Fitting a minibinder to a UPF0033 domain

The chemical problem here is a helical surface where oily and charged side chains sit side by side. A binder has to cover isoleucines, phenylalanines and a methionine without stranding the neighboring arginine, lysines and glutamates away from water or a polar partner. The surface belongs to a UPF0033 domain-containing protein, and our sequence may be just one domain of it. Every structure and every effect on binding that follows is computed rather than measured.

Here is the target: MSPIEISCIGETCITEHIVKFRNAYNKAKPGEIFILVGDNELGKKEILKAAEFMGIEIVEIKDSNNQWTIKFRKG

And here is the starting binder, 86 residues long: QNRLERAFKKTIRELKKEGVLGKELRDADSIFDEAVKNRGSKKEKKLAKKLLSMLEKMKKEVSGNPEAKNFVTDLEILAYLQFNPN

Structure prediction before any mutation:
Amino acid sequence: MSPIEISCIGETCITEHIVKFRNAYNKAKPGEIFILVGDNELGKKEILKAAEFMGIEIVEIKDSNNQWTIKFRKG
Amino acid sequence: QNRLERAFKKTIRELKKEGVLGKELRDADSIFDEAVKNRGSKKEKKLAKKLLSMLEKMKKEVSGNPEAKNFVTDLEILAYLQFNPN
Repeated sequence: MSPIEISCIGETCITEHIVKFRNAYNKAKPGEIFILVGDNELGKKEILKAAEFMGIEIVEIKDSNNQWTIKFRKG
Repeated sequence: QNRLERAFKKTIRELKKEGVLGKELRDADSIFDEAVKNRGSKKEKKLAKKLLSMLEKMKKEVSGNPEAKNFVTDLEILAYLQFNPN
């Protein structure tokens, strides 16, 4: 089963980044990987801080072509 | 003025539409404002921790209402981003 992947490409609003992050987390089952992709650097920082608050494991961060990809594991 | 403050207020308005929590929601909104006014002081940190505690309690109270629970979760995240209480 492929991991949940949610795109934040083109999003500039913090609430949209937070909502997409929370929705992806809620859909993932314990132990599953979920992925967010985006192109807003402030949004990236905000998502990473939200993960810190919620205690969510960050498995991988990739930055390429003005885009970022973050893999999380729901514990 | 602050984008995090605006996001928090927007989320408060959306949660109010669910018709739950009432006074607790107004109290949390007020504590958020007081914490913002006390930026840079020890009082800010105390108020932020109080706010997060209130939001956690509110989240438990609405656990049977997925939309309200989602909005309260978003408020928790936004409060954490705004005040970085740790």

At the outset, the binder's helix 4 makes most of the contacts. Its I77 lies against target I18, A50 and M54, its D74 forms a salt bridge with target R22, and its Y80 meets target K49, E52 and F53. From helix 1, binder R3 pairs with target E46. Mutations always refer to the binder, and each mutant is built from and compared with the current lead, initially this design.

With L to A at position 81 in place, the target is predicted to be engaged far worse than by the current lead. The leucine, on helix 4, rests against target E46 and K49, whereas the alanine touches target I18. Binder R3 and L4 also lose their contacts, including the salt bridge, so the leucine may be supporting the way helix 1 sits.

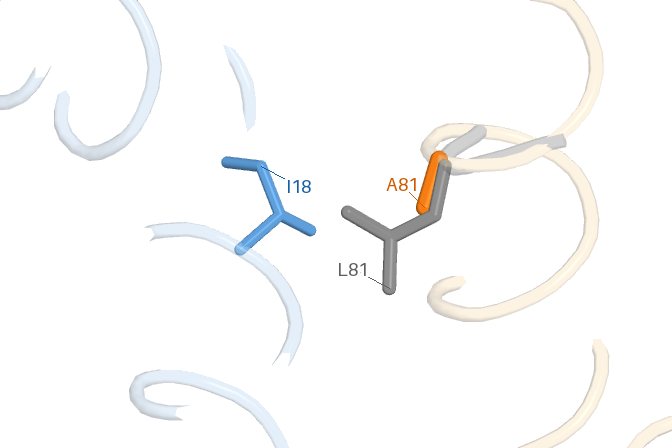
L to A at position 81 near target I18, with the old binder laid onto the new pose, the old side chain gray, the new one orange and target residues blue. Here and below, any dashes link polar atoms that lie close in one sampled model; a bond that most other predictions lack is treated as absent in the text.

Next comes R to H at position 3 with E to I at position 67, and the computed effect is strongly unfavorable. On helix 1, the arginine's contact with target L42 and salt bridge to target E46 give way to a histidine touching only target I14. Position 67 has no steady contact in either form. Losing the charge pair is a plausible cost, but we cannot separate the mutations.

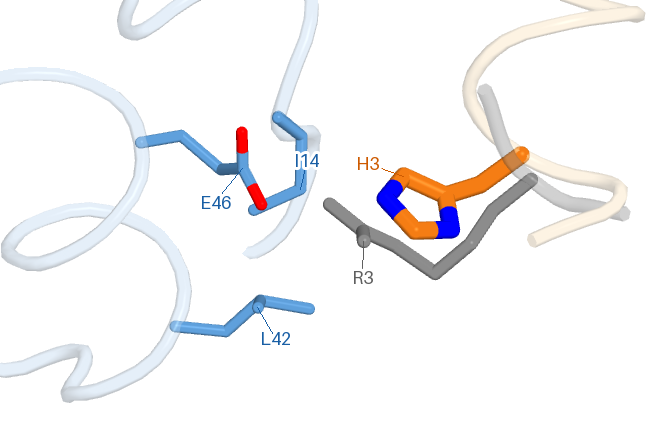
R to H at position 3, with target I14, L42 and E46.

Following R to H at position 3, E to K at position 61 and N to Q at position 65, predicted affinity decreases relative to the current lead. The histidine now reaches target I14 and L42, but again has no polar bond to E46. Positions 61 and 65 make no steady contact, while binder L4, D74 and L78 slip off the target's I14 and I18.

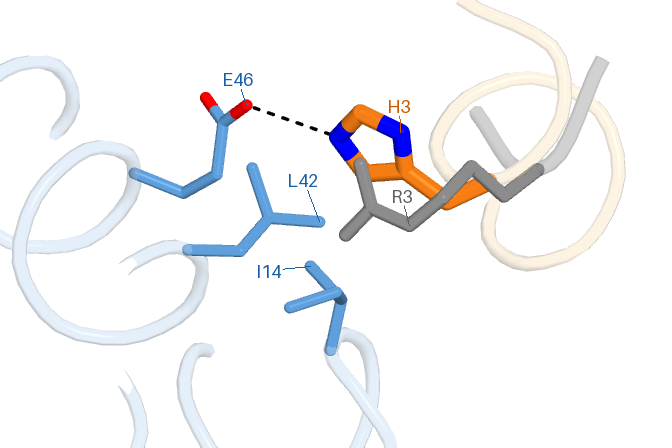
R to H at position 3, beside target I14, L42 and E46.

We modify the binder through A to T at position 7, and its modelled affinity falls. This helix 1 alanine only grazes target I14 and T15, and threonine establishes no lasting contact. The binder shifts, and its Y80 leaves target K49. A branched side chain may be awkward here, either for the helix or for the fit.

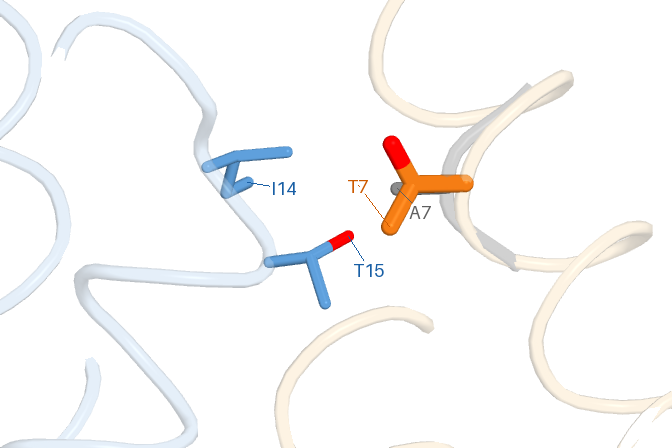
A to T at position 7, with target I14 and T15.

If we introduce R to H at position 3, T to Q at position 73 and F to A at position 83, what we see is tighter predicted binding. This time the histidine lies against target I14 and L42 and also hydrogen bonds to E46. On helix 4, Q73 keeps threonine's contact with target R22, and its longer amide side chain adds a hydrogen bond to target N26. Position 83 has no steady contact before or after. Since histidine also appears in mutants that fare worse, its company seems to matter, and no single mutation gets the credit. All three carry forward into the current lead.

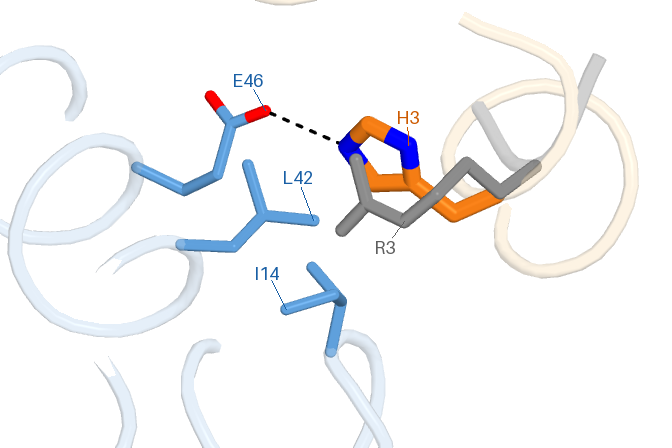
R to H at position 3, shown against target I14, L42 and E46.

With L to F at position 4, Y to L at position 80 and N to L at position 86, the modelled engagement is far poorer. The binder adopts a different pose. Position 80 leaves target F53 for I14, T15 and I18, position 4 leaves target E46 for a backbone hydrogen bond with F53, and the terminal L86 lands on target Y25 and M54. These new hydrophobic contacts apparently fail to replace the old arrangement.

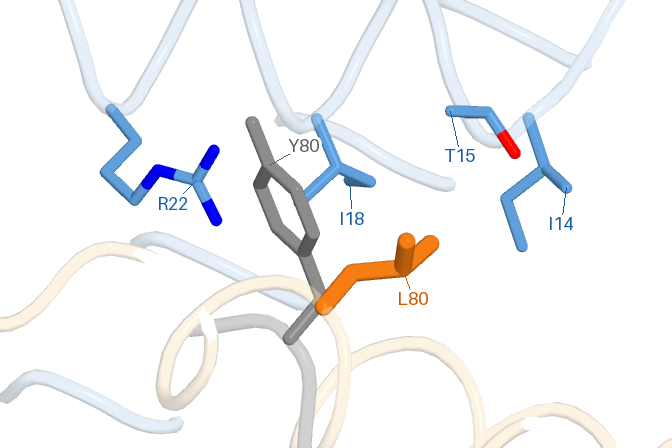
Y to L at position 80, with the old binder laid onto the new pose, near target I14, T15, I18 and R22.

For N to E at position 70 with Y to F at position 80, the predicted effect is unfavorable. Locally, both helix 4 mutations look reasonable: glutamate trades a hydrogen bond with target N26 for a salt bridge with R22, and phenylalanine keeps target F53 while adding K49. But binder H3 loses target L42 and its hydrogen bond to E46, and binder L4 loses E46 too. The cost may therefore be paid across the interface, on helix 1.

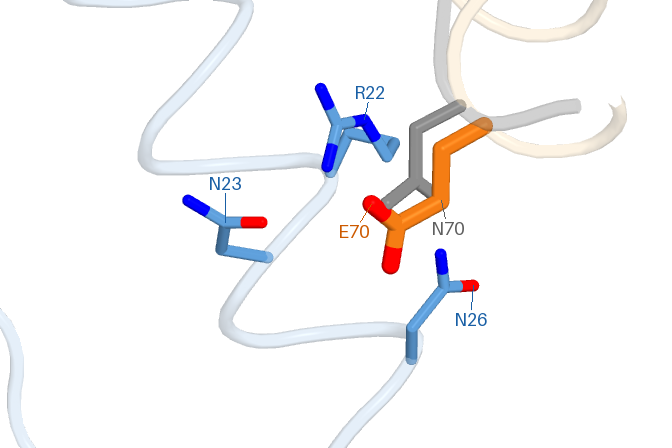
N to E at position 70, with target R22, N23 and N26.

After L to A at position 81, now made on the current lead, computed affinity increases. The leucine touches target I18, E46 and K49, and the alanine keeps only K49. Elsewhere, binder H3 settles against target E46, binder K10 hydrogen bonds to target T15 and binder D74 regains target I18, although binder Q73 lets go of its partners. This very mutation is predicted to be very costly in the starting design. Perhaps, with histidine in place of arginine at position 3, a small residue lets the helices seat better. A81 joins the current lead.

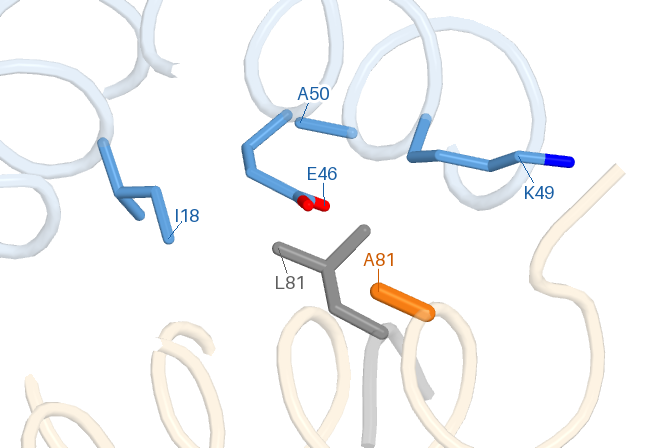
L to A at position 81, with target I18, E46, K49 and A50.

Now the modification is N to Q at position 70, and expected affinity falls sharply. The asparagine sits against target R22, but with glutamine the binder can no longer be placed reliably. The amide is the same and only one methylene is added, which suggests a sensitivity to length, though the contacts do not explain so large an effect.

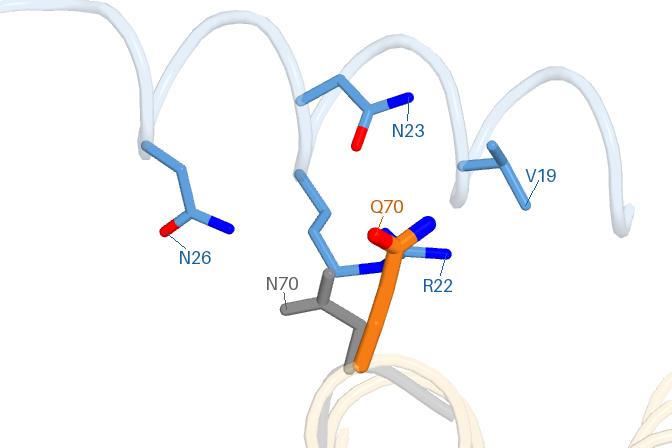
N to Q at position 70, with the mutant laid onto the earlier design's pose, near target V19, R22, N23 and N26.

Introduce K to N at position 10 and E to Y at position 76, and we see much looser predicted binding, with no trustworthy pose. In the current lead, K10 on helix 1 touches and hydrogen bonds to target T15, and E76 on helix 4 lies against target F53. Asparagine may be too short, or tyrosine too bulky, and we cannot tell which.

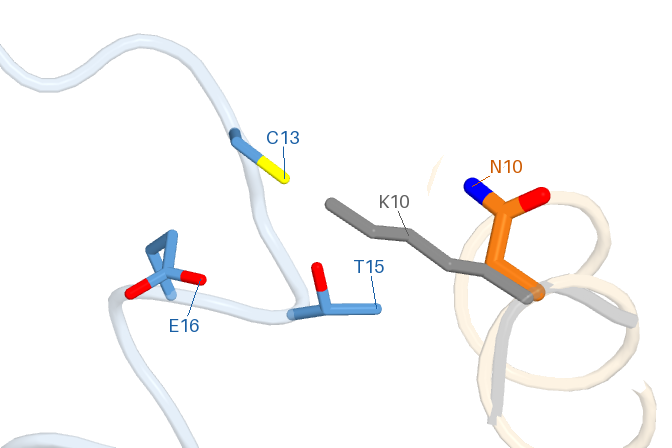
K to N at position 10, with the mutant laid onto the earlier design's pose, near target C13, T15 and E16.

With M to L at position 54 and F to L at position 71, the target is predicted to be engaged better. Neither leucine makes steady contact with it. The binder's old M54, on helix 3, makes none either, and its F71, on helix 4, only brushes target R22. Yet binder Q73 recovers target R22 and its hydrogen bond to N26, and binder I77 gains target F21 while leaving A50. Binder K10 gives up its hydrogen bond, and binder E76 leaves target F53. I would infer an indirect effect, perhaps through the binder's own packing. Both leucines enter the current lead.

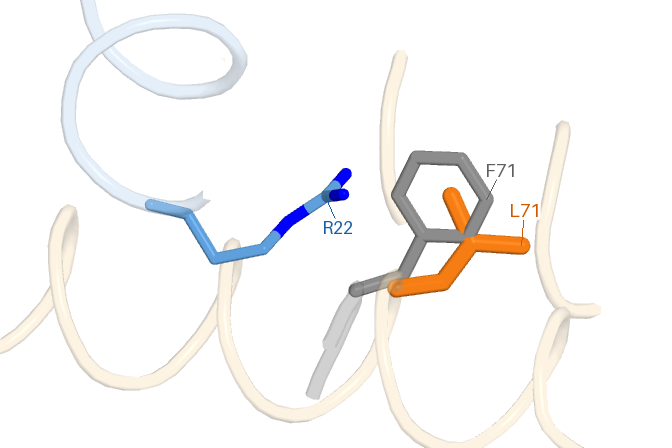
F to L at position 71, with target R22.

Take L to R at position 4, N to T at position 70 and A to S at position 83, and the modelled effect is strongly unfavorable. The leucine rests on target E46. Arginine forms a salt bridge there, but also brings its positive charge close to target K45. T70 still touches target R22, while S83 loses the contact with target F53 that alanine has in the current lead. Repulsion and lost nonpolar contact could both contribute.

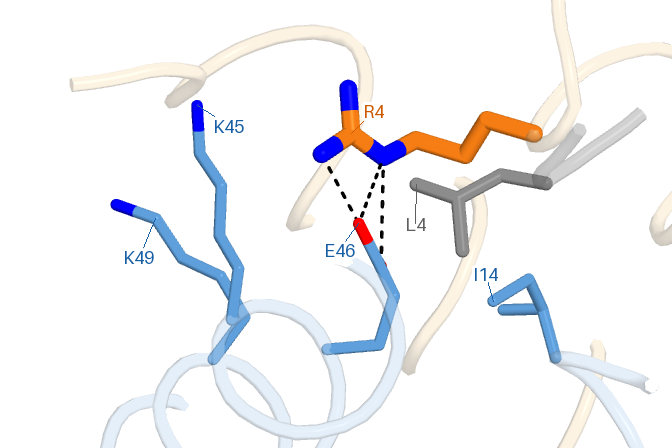
L to R at position 4, with target I14, K45, E46 and K49.

Following D to W at position 74, I to A at position 77 and P to V at position 85, predicted affinity decreases greatly. The aspartate's salt bridge to target R22 disappears, as does the isoleucine's spread across target I18, F21, R22 and M54. In a different pose, W74 takes over much of that patch, A77 moves to target A50 and F53, and V85, in the tail, swings from the edge of target F53 to I14 and T15. A big aromatic ring seems unable to make up for the lost charge pair and branched side chain.

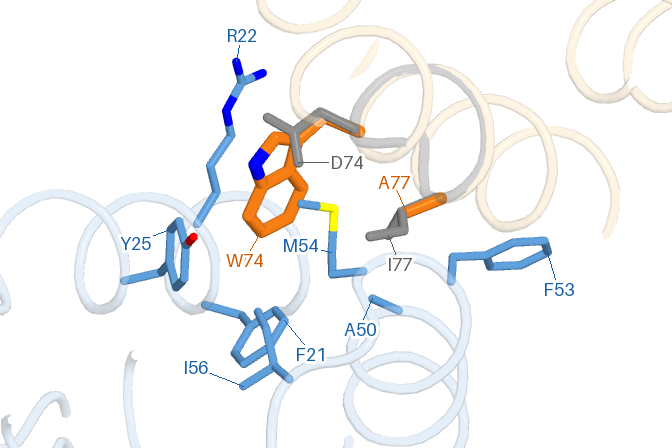
D to W at position 74 and I to A at position 77, with the old binder laid onto the new pose, near target F21, R22, Y25, A50, F53 and M54.

We alter the binder through H to L at position 3, K to R at position 10 and I to L at position 77, and computed affinity drops steeply, leaving no dependable pose. Leucine cannot supply histidine's hydrogen bond to target E46. The other mutations preserve charge or hydrophobicity but change shape, at target T15 and the I18 patch respectively. Any of them could be responsible.

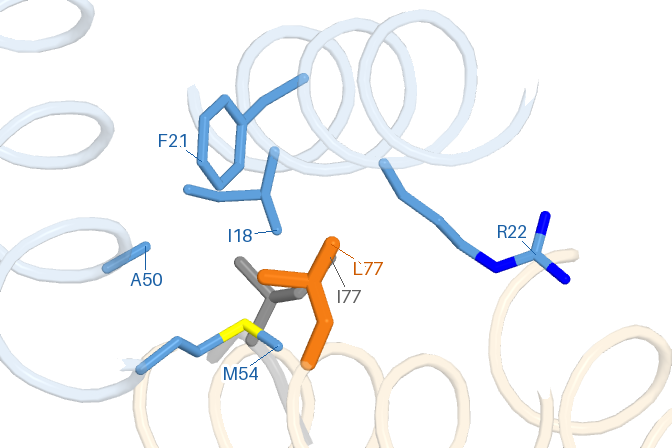
I to L at position 77, with target I18, F21, R22, A50 and M54.

If we introduce L to F at position 4, D to E at position 74 and Y to H at position 80, predicted binding is far looser, and the binder's placement is uncertain. Phenylalanine adds bulk where leucine meets target E46, and glutamate lengthens the side chain paired with target R22. Histidine offers a smaller, more polar ring where tyrosine now covers target A50, F53 and M54. Their individual costs are unknown.

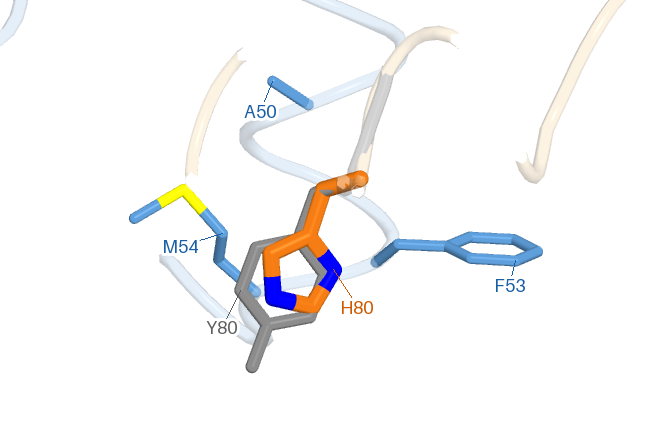
Y to H at position 80, with the mutant laid onto the earlier design's pose, near target A50, F53 and M54.

With A to K at position 7, the target is expected to be engaged far worse, and no convincing complex emerges. In the current lead, the alanine sits against target I14. Lysine is long and charged, and taken with the threonine result, this suggests there is little room here for more than a methyl group.

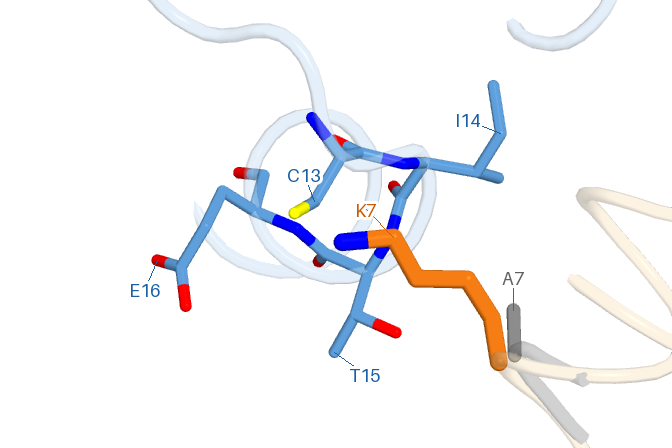
A to K at position 7, with the mutant laid onto the earlier design's pose, near target C13, I14, T15 and E16.

For H to I at position 3, Y to W at position 80 and N to Y at position 86, the computed effect is strongly unfavorable, again without a reliable pose. Isoleucine removes the hydrogen bond to target E46, tryptophan enlarges the ring facing target F53, and tyrosine replaces a terminal residue that only skims target K45 and K49. Lost polarity or crowding might explain it.

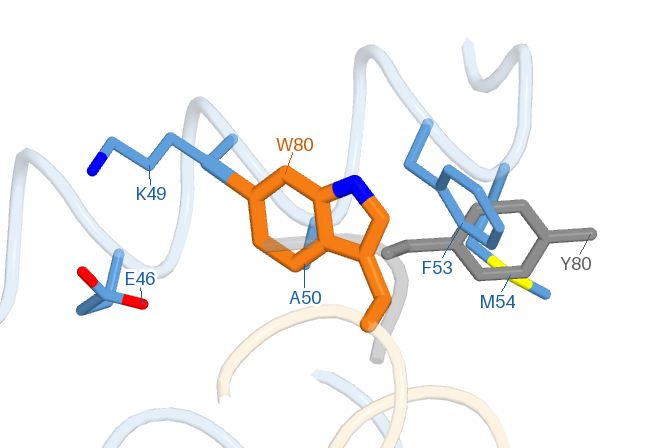
Y to W at position 80, with target E46, K49, A50, F53 and M54.

The best design overall therefore carries H3, L54, L71, Q73, A81 and A83. It is predicted to bind far better than the starting design, with a confidently modelled interface.

Here is its sequence: QNHLERAFKKTIRELKKEGVLGKELRDADSIFDEAVKNRGSKKEKKLAKKLLSLLEKMKKEVSGNPEAKNLVQDLEILAYAQANPN

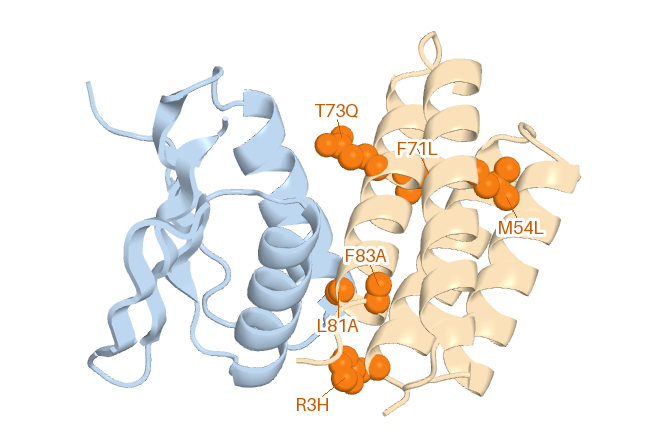
The whole final complex, with the target pale blue, the binder pale orange and side chains that differ from the start as orange spheres.

So what does this target want? The predictions favor a hydrophobic center on the binder's helix 4, with branched I77 against target I18, F21 and M54, L78 against I18, and aromatic Y80 over target A50, F53 and M54. Beside it they favor well-sized polar groups: binder D74 paired with target R22, a short N70 next to that arginine, Q73 reaching target N26, and N84 hydrogen bonding to target E52 and the K49 backbone. On helix 1 they favor H3, which combines contact with target I14 and L42 with a hydrogen bond to E46, supported by binder L4 and K10. Most of these preferences rest on contacts or grouped mutations, so hold them loosely.

The firmest evidence, from single mutations, favors keeping position 7 small, avoiding glutamine at position 70, and using alanine at position 81 only in a suitable background, here one with H3, Q73 and A83. More tentatively, the predictions argue against positive charge near target K45, larger aromatics at the interface, and a purely hydrophobic residue at position 3.